Q: The target is an auto-transporter adhesin head GIN domain-containing protein from Flavobacterium, possibly just one domain of it.

Target sequence: MKLKILLLFLFISITARSQETMTFKAKNYKATSVWNFITPNYALTNEVKVQIAKTENGGILKLSAATTNTNFILSGTVYVYLSDNSFISCTDKGIFENSQNTLNSYFVFTAAEMTKLKQSNIASIRFNIKGTSNDFSSQTGNFTAINKQSNFTMTHTNSKNTFDTVKEISSLYL

The binder is a nanobody that starts as: QVQLVESGGGLVQAGGSLRLSCAASGSTDDILSRGWYRQAPGKQRELVAAIVVGGIIDYADSVKGRFTLSRDNAKNTVYLQMNSLKPEDTAVYYCNVFTDRRYWGQGTQVTVSS

Predicted starting complex, target first:
């Protein structure tokens, strides 16, 4: 009996998974994995990192883009397009933290918007990077991040696979 | 594979207009983005305008309000309407398609004289 209970306990322990978290305003929240969405016209990397966290009254969207100029700001209204042809409009509240070579900006979802995100996959996200005047940059303007995965090797991008954002967002509520 | 044929470049006076066309052929089912880049001498190739899958159009800030990207899906063609042209718009304009890789047209010269 004790040995069978020990084996069952070890078996349960082996299947345990670590939970991703996001720190926002000095608090830690349960979060999805970080999704690298293909962003065809963001020429520096062709990708933007997307992560969503659950808060007590809704959720947080974190967008991260590699940059050569941390004076650029990922700002303005963000549009999250869903596979059911609806969208969520996220107002820019000026919450960002740019660091070495990375733009990071944070947007808020209501509880009703998180419910929509549990029901339909994210298809794409439209965002803006505001630059400084007069200089050309392939890193400023409007961009669209597409829910498509890429290979580790950059010789052949596999654009057919998508992230299951419904599954990961729903898992935040278990 | 994708093949791209560009047309419509040329010489125009400042304040004038041009319309560029790019027809795509081949394996076009997997296109994630299509549109136009440009390159002036001694500068990097920069995005001008592109349609991303789902119909969203991305514009460079420098052309927003002056340039309009449109498409004709039956002809598998995108158009760049360029209005209020400035000398700084002088460049070689490249049609671009992104699938699992990036395809380029041969380029068409646009020259805007003062």
């Amino acid at each position: 009996m004790k040995l069978k209970i020990l084996l069952l306990f070890l078996f349960i322990s082996i299947t345990a998974r670590s939970q991703e978290t996001m720190t926002f305003k000095a608090k830690n929240y349960k979060a999805t994995s970080v999704w690298n969405f293909i962003t065809p016209n963001y020429a520096l990397t062709n990708e933007v990192k997307v992560q969503i966290a659950k808060t007590e009254n809704g959720g947080i969207l974190k967008l991260s883009a590699a940059t050569t100029n941390t004076n650029f700001i990922l700002s303005g209204t963000v549009y999250v397009y869903l596979s059911d042809n609806s969208f969520i409009s996220c107002t820019d509240k000026g919450i960002f933290e740019n660091s070495q070579n990375t733009l990071n900006s944070y947007f808020v979802f209501t509880a009703a918007e998180m419910t929509k995100l549990k029901q339909s996959n994210i298809a794409s996200i439209r965002f803006n990077i505001k630059g400084t005047s007069n200089d050309f940059s392939s890193q400023t303007g409007n961009f669209t991040a597409i829910n498509k995965q890429s290979n580790f090797t950059m010789t052949h991008t596999n654009s057919k696979n998508t992230f299951d954002t419904v599954k990961e967002i729903s898992s935040l509520y278990l | 594979q994708v093949q791209l044929v560009e047309s419509g470049g040329g010489l125009v006076q400042a304040g004038g207009s041009l319309r560029l066309s790019c027809a795509a052929s081949g394996s076009t089912d997997d296109i994630l983005s299509r549109g136009w880049y440009r390159q002036a001498p001694g500068k990097q190739r920069e995005l001008v305008a592109a349609i991303v899958v789902g119909g969203i159009i991305d514009y460079a800030d420098s052309v927003k309000g002056r340039f309009t990207l449109s498409r004709d899906n039956a002809k598998n063609t995108v158009y760049l309407q360029m209005n209020s042209l400035k000398p700084e718009d002088t460049a070689v304009y490249y049609c671009n398609v992104f699938t699992d890789r990036r395809y380029w047209g041969q380029g068409t010269q646009v020259t805007v004289s003062s």

Where does it sit?

A: It is modelled on a patch of strands and loops that includes target P40, N41, R126 and the stretch from N142 to I146. Every structure and effect described here is a prediction, with no binding measurements behind it. Numbering is sequential along each chain and follows no antibody scheme.

Q: What happens with I56V, D58E and Y59S together in CDR2?

A: Binder I56 rests against target Y81 and R126, D58 packs against target N142 and F143 and hydrogen-bonds to T144, and Y59 grazes target G141 and N142. The variant is computed to be favorable and becomes the baseline. E58 adds a hydrogen bond to target N41, V56 keeps only target R126, and S59 has no stable contact. The new bond may help, but no mutation can be credited alone.

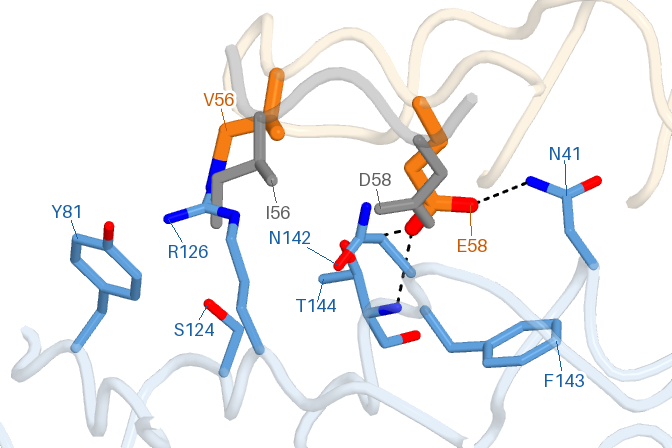
D58E and I56V, with old side chains gray, new ones orange, and target residues including N41, R126 and T144 blue. The close-ups each come from a single predicted structure, whose polar contacts are dashed; the text counts only contacts that most of the models share.

Q: And going back at one position, with E58D?

A: Binder E58 hydrogen-bonds to target N41 and T144 and touches F143. The reversal is computed to be favorable, so the baseline now carries just I56V and Y59S. D58 keeps those bonds, packs more broadly and forms a salt bridge with target R126, while binder S59 and D61 gain hydrogen bonds to target N142. The shorter acid probably lets this segment settle closer.

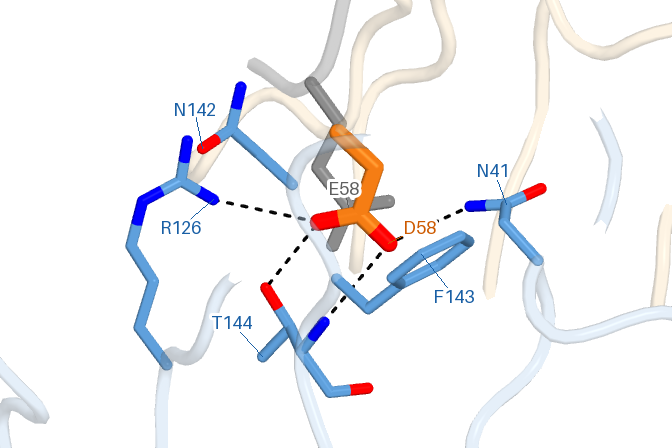
E58D among target N41, R126, N142, F143 and T144.

Q: What about D58S?

A: Binder D58 engages target N41, R126 and N142 through T144. Serine is computed to be strongly unfavorable, and the nanobody can no longer be placed reliably. A lone hydroxyl presumably cannot replace a carboxylate that accepts several hydrogen bonds.

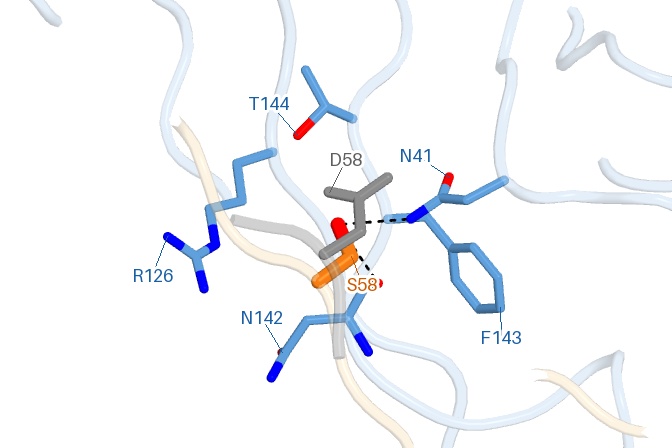
D58S with target N41, R126 and T144.

Q: How does A50E fare?

A: Binder A50, in CDR2, only brushes target N41. This mutation is computed to be highly unfavorable, leaving no dependable pose. There may be too little room for a long, charged side chain.

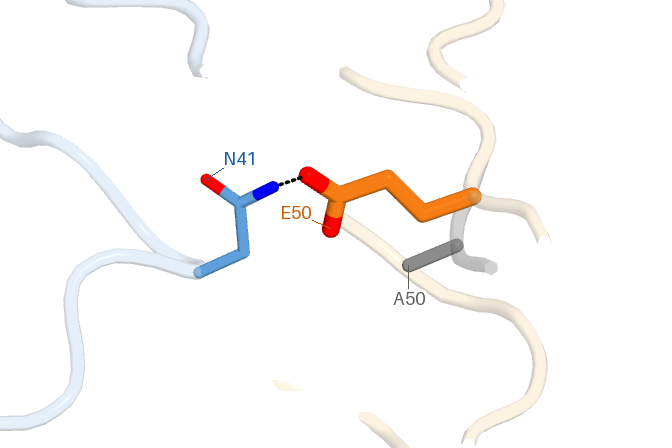
A50E beside target N41.

Q: What do V52N and V53I do?

A: In CDR2, V52 lies against target T144 and I146, and V53 just reaches target I146. The pair is computed to be very unfavorable. N52 hydrogen-bonds to target N41 and T144, and I53 packs against target I146, but binder D58 loses its salt bridge. Asparagine may compete for the partners of D58, though its effect is not isolated.

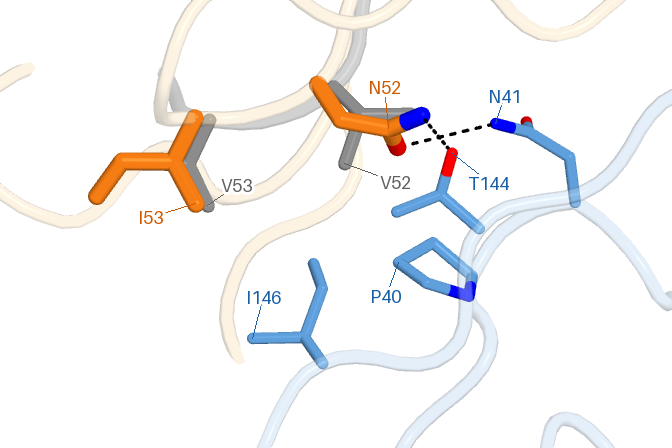
V52N and V53I near target N41, T144 and I146.

Q: And F98E, in CDR3?

A: Binder F98 leans on target P40 and N46. Glutamate is computed to be strongly unfavorable. The nanobody adopts a different pose, with E98 forming a salt bridge to target R126. That ion pair apparently cannot make up for the original arrangement.

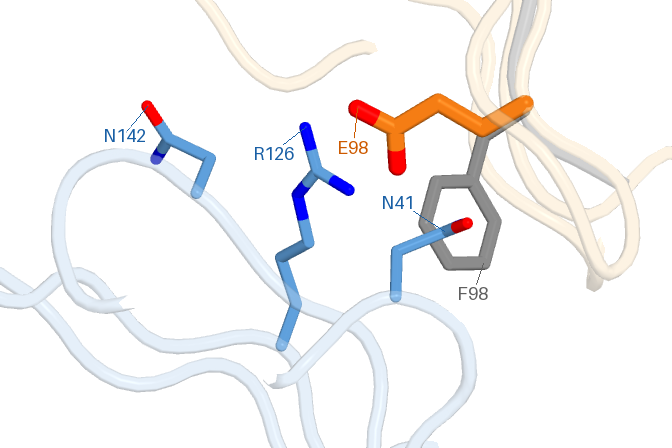
F98E with target N41, R126 and N142, the old binder overlaid on the new pose.

Q: Suppose L32R is combined with S59I?

A: L32, in CDR1, packs against target I38 and K148, while binder S59 bonds through its backbone to target N142. The combination is computed to be highly unfavorable, and its placement is uncertain. Arginine near target K148 could be repelled, but either mutation might be responsible.

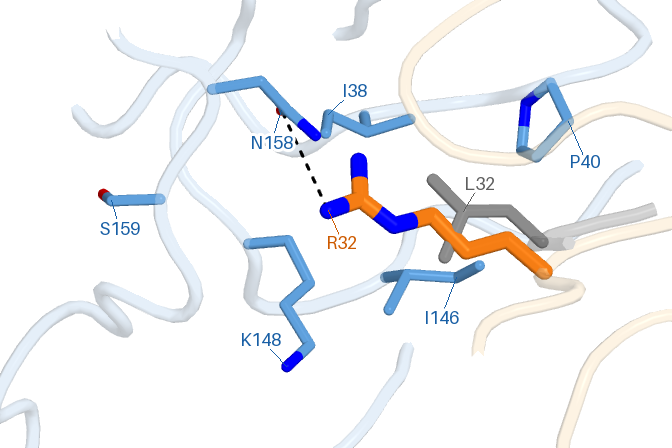
L32R near target I38, P40 and K148.

Q: What does F98W do?

A: It enlarges the binder ring that sits on target P40 and N46. The change is computed to be unfavorable. W98 keeps both contacts and reaches target I38, but binder L32 loses that same residue and D58 loses its salt bridge. The larger ring seems to gain packing at its neighbor's expense.

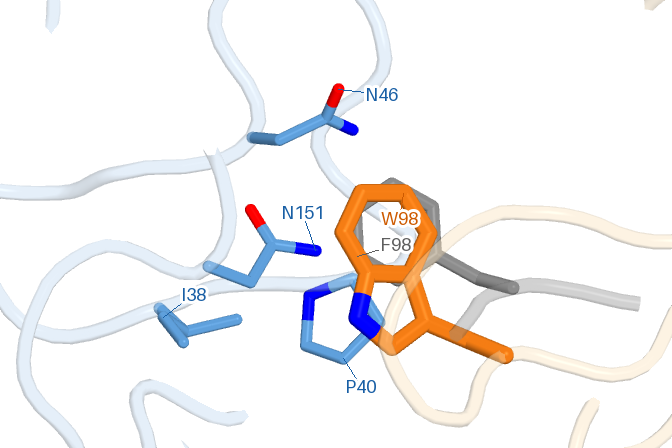
F98W with target I38, P40, N46 and N151.

Q: How about L32A with S33P?

A: Binder L32 touches target I38 and K148; its CDR1 neighbor S33 rests on target P40 and hydrogen-bonds to N41. This variant is computed to be very unfavorable, with no trustworthy pose. Alanine offers less nonpolar surface, and proline removes the hydroxyl and constrains the backbone, so both could contribute.

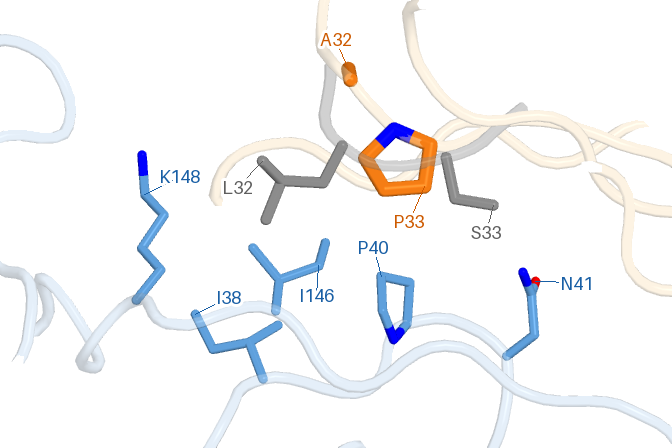
L32A and S33P overlaid on the earlier pose, near target I38, P40, N41 and K148.

Q: And S33M by itself?

A: Binder S33 offers a small polar group to target P40 and N41. Methionine is computed to be strongly unfavorable. It packs against both but lacks the hydrogen bond, while binder D58 loses some packing and S59 loses its bond to the target N142 backbone. Extra bulk in CDR1 probably unseats CDR2.

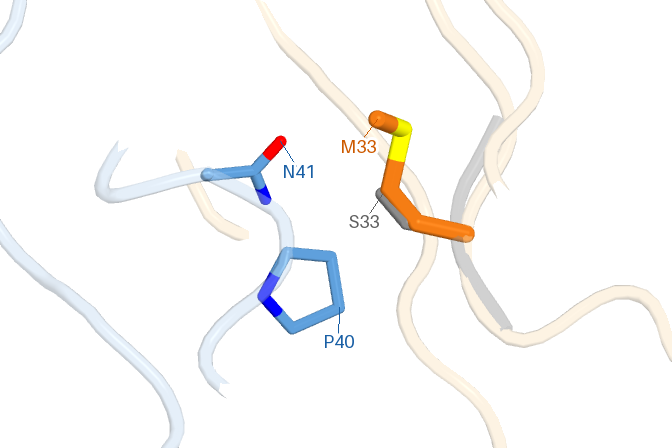
S33M beside target P40 and N41.

Q: What comes of A50Y plus V56W?

A: Binder A50 lightly contacts target N41, and V56 lies against target R126. Together the mutations are computed to be highly unfavorable. Y50 packs against target N41 and bonds to the N142 backbone, and W56 covers target Y81 and R126. However, the pose shifts, breaking hydrogen bonds from binder I57 to target R126 and from binder D58 to target N41. The rings may be too bulky to fit together.

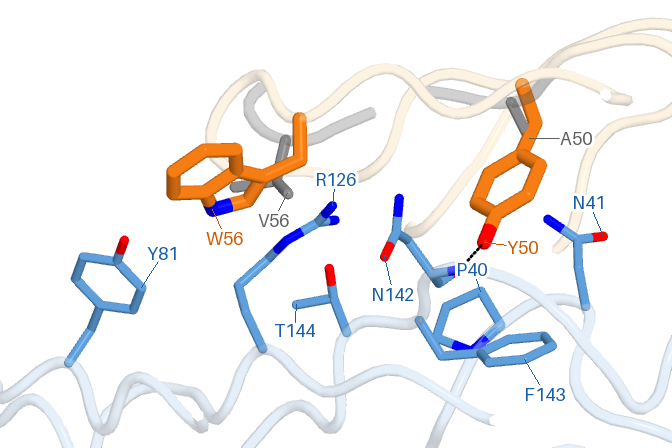
A50Y and V56W with target N41, Y81, R126 and N142.

Q: What if I57L, D58I and S59N come together?

A: The backbones of binder I57 and S59 bond to target R126 and N142 respectively, flanking the polar network of D58. The set is computed to be very unfavorable and yields no reliable complex. Losing the carboxylate is a plausible cause, given D58S, though the other mutations may add to it.

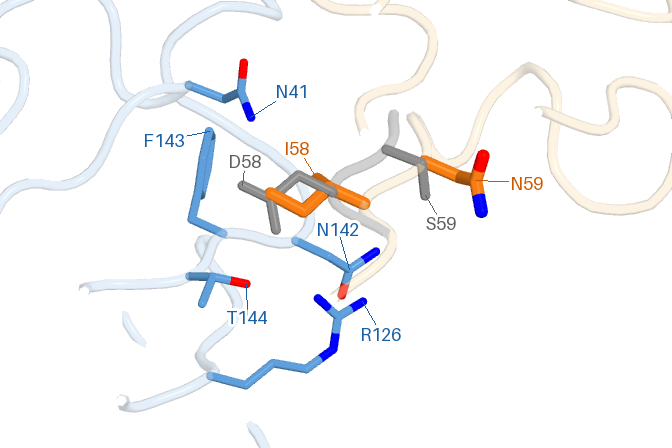
D58I and S59N overlaid on the earlier pose, near target N41, R126, N142 and T144.

Q: And L32N, S33I and S59D?

A: In the baseline, L32 meets target I38 and K148, S33 meets target P40 and N41, and S59 bonds to target N142. The result is computed to be strongly unfavorable. The pose is too uncertain for contacts to explain why.

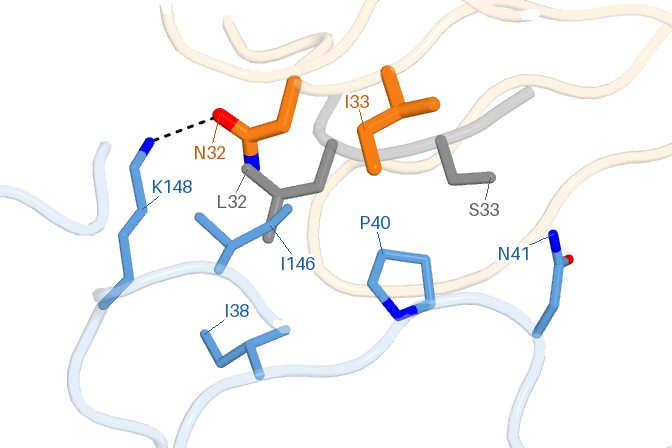
L32N and S33I near target I38, P40, N41 and K148.

Q: How does S33F compare with the baseline?

A: It replaces the binder serine that touches target P40 and bonds to N41. Phenylalanine is computed to be highly unfavorable. The ring contacts both residues, but target N41 loses its hydrogen bonds to binder position 33 and framework Y37, and binder I57 lets go of target R126. As with methionine, crowding is the likely problem.

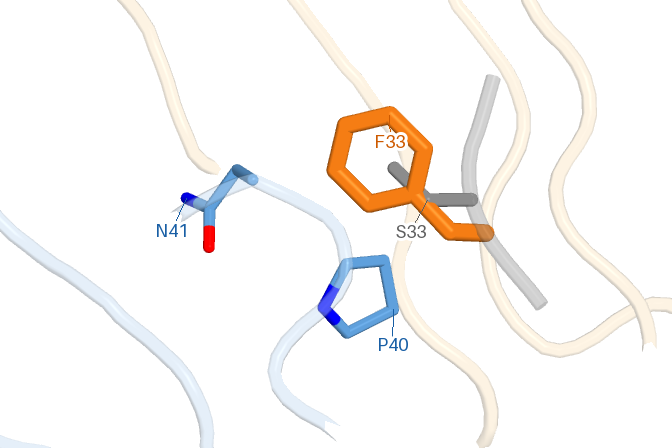
S33F beside target P40 and N41.

Q: What about V56E, S59G and F98R?

A: Binder V56 contacts target R126, S59 bonds to target N142, and F98 covers target P40 and N46. The variant is computed to be roughly neutral, so the baseline stays. E56 forms a salt bridge with target R126 and a hydrogen bond with Y81. G59 retains the backbone pairing, and R98 both packs against and bonds to target P40 and N46. Each change may be tolerated, or gains and losses may cancel.

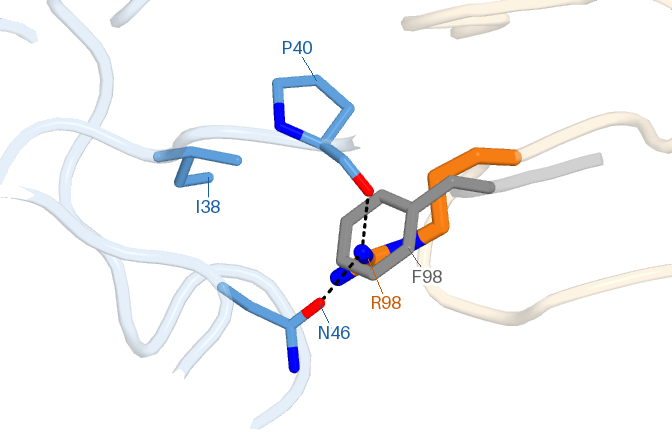
F98R with target I38, P40 and N46.

Q: What does D58L give?

A: Binder D58 hydrogen-bonds to target N41 and T144 and pairs with R126. Leucine is computed to be very unfavorable. The nanobody takes another pose, with L58 against target S170, S171 and L174. Leucine resembles aspartate in shape, which suggests that the original site needs the polar chemistry.

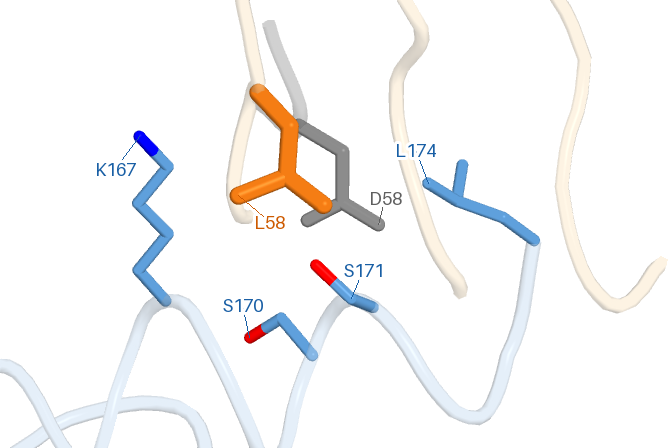
D58L near target S170, S171 and L174, the old binder overlaid on the new pose.

Q: And V56N with S59G?

A: Binder V56 rests on target R126, and the S59 backbone bonds to target N142. This pair is computed to be favorable and becomes the baseline. N56 packs against target Y81 and T144, G59 keeps the backbone-to-backbone bond, and binder F98 gains target I38. Asparagine may suit this partly polar surface, or glycine may ease the backbone fit; their effects are not separated.

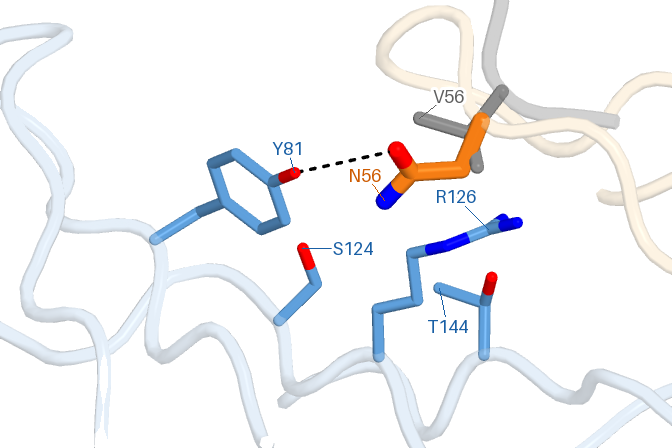
V56N among target Y81, S124, R126 and T144.

Q: What happens with S33Y on that baseline?

A: Binder S33 still touches target P40 and bonds to N41. Tyrosine is computed to be strongly unfavorable. It packs against both without the hydrogen bond, and binder L32, V53 and N56 lose contact with target I38, I146 and T144 respectively. The ring probably props the surfaces apart.

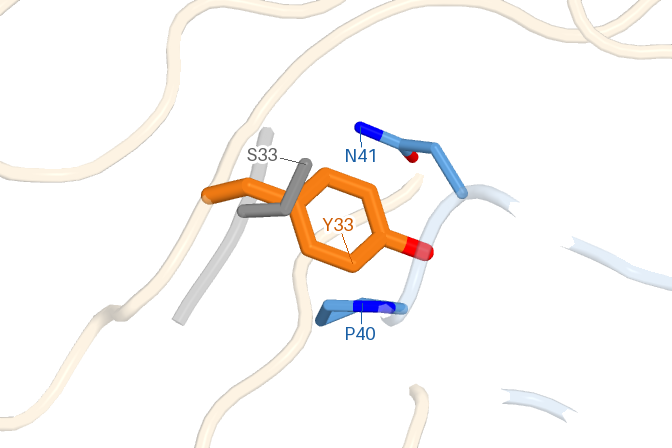
S33Y beside target P40 and N41.

Q: Which design comes out best overall?

A: The one carrying I56N and Y59G relative to the start. It is computed to be far more favorable than the starting design, with a confidently predicted interface.

Its sequence is: QVQLVESGGGLVQAGGSLRLSCAASGSTDDILSRGWYRQAPGKQRELVAAIVVGGNIDGADSVKGRFTLSRDNAKNTVYLQMNSLKPEDTAVYYCNVFTDRRYWGQGTQVTVSS

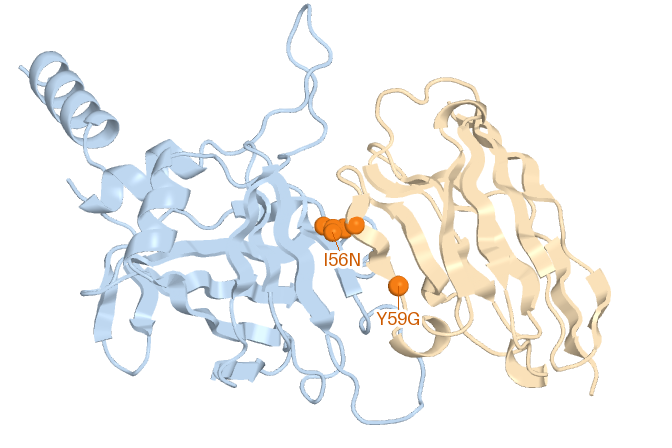
The final complex, with the target pale blue, the binder pale orange and side chains that differ from the start as orange spheres.

Q: So what does this target want from a binder?

A: The predictions favor a closely fitted polar center. Binder position 58 does best as aspartate, bonding to target N41 and T144, while a small S33 and framework Y37 also bond to target N41. The backbones of binder 57 and 59 hold target R126 and N142, and asparagine at 56 with glycine at 59 is the preferred pairing.

Around that center, the models favor moderate nonpolar packing: binder L32 on target I38, V52 and V53 on target I146, and F98 on target P40. Arginine at 98 is tolerated in one combination, whereas tryptophan and especially glutamate are disfavored. The predictions also argue against bulk at binder 33 or 50, against losing the acid at 58, and against adding contacts that displace the existing hydrogen bonds.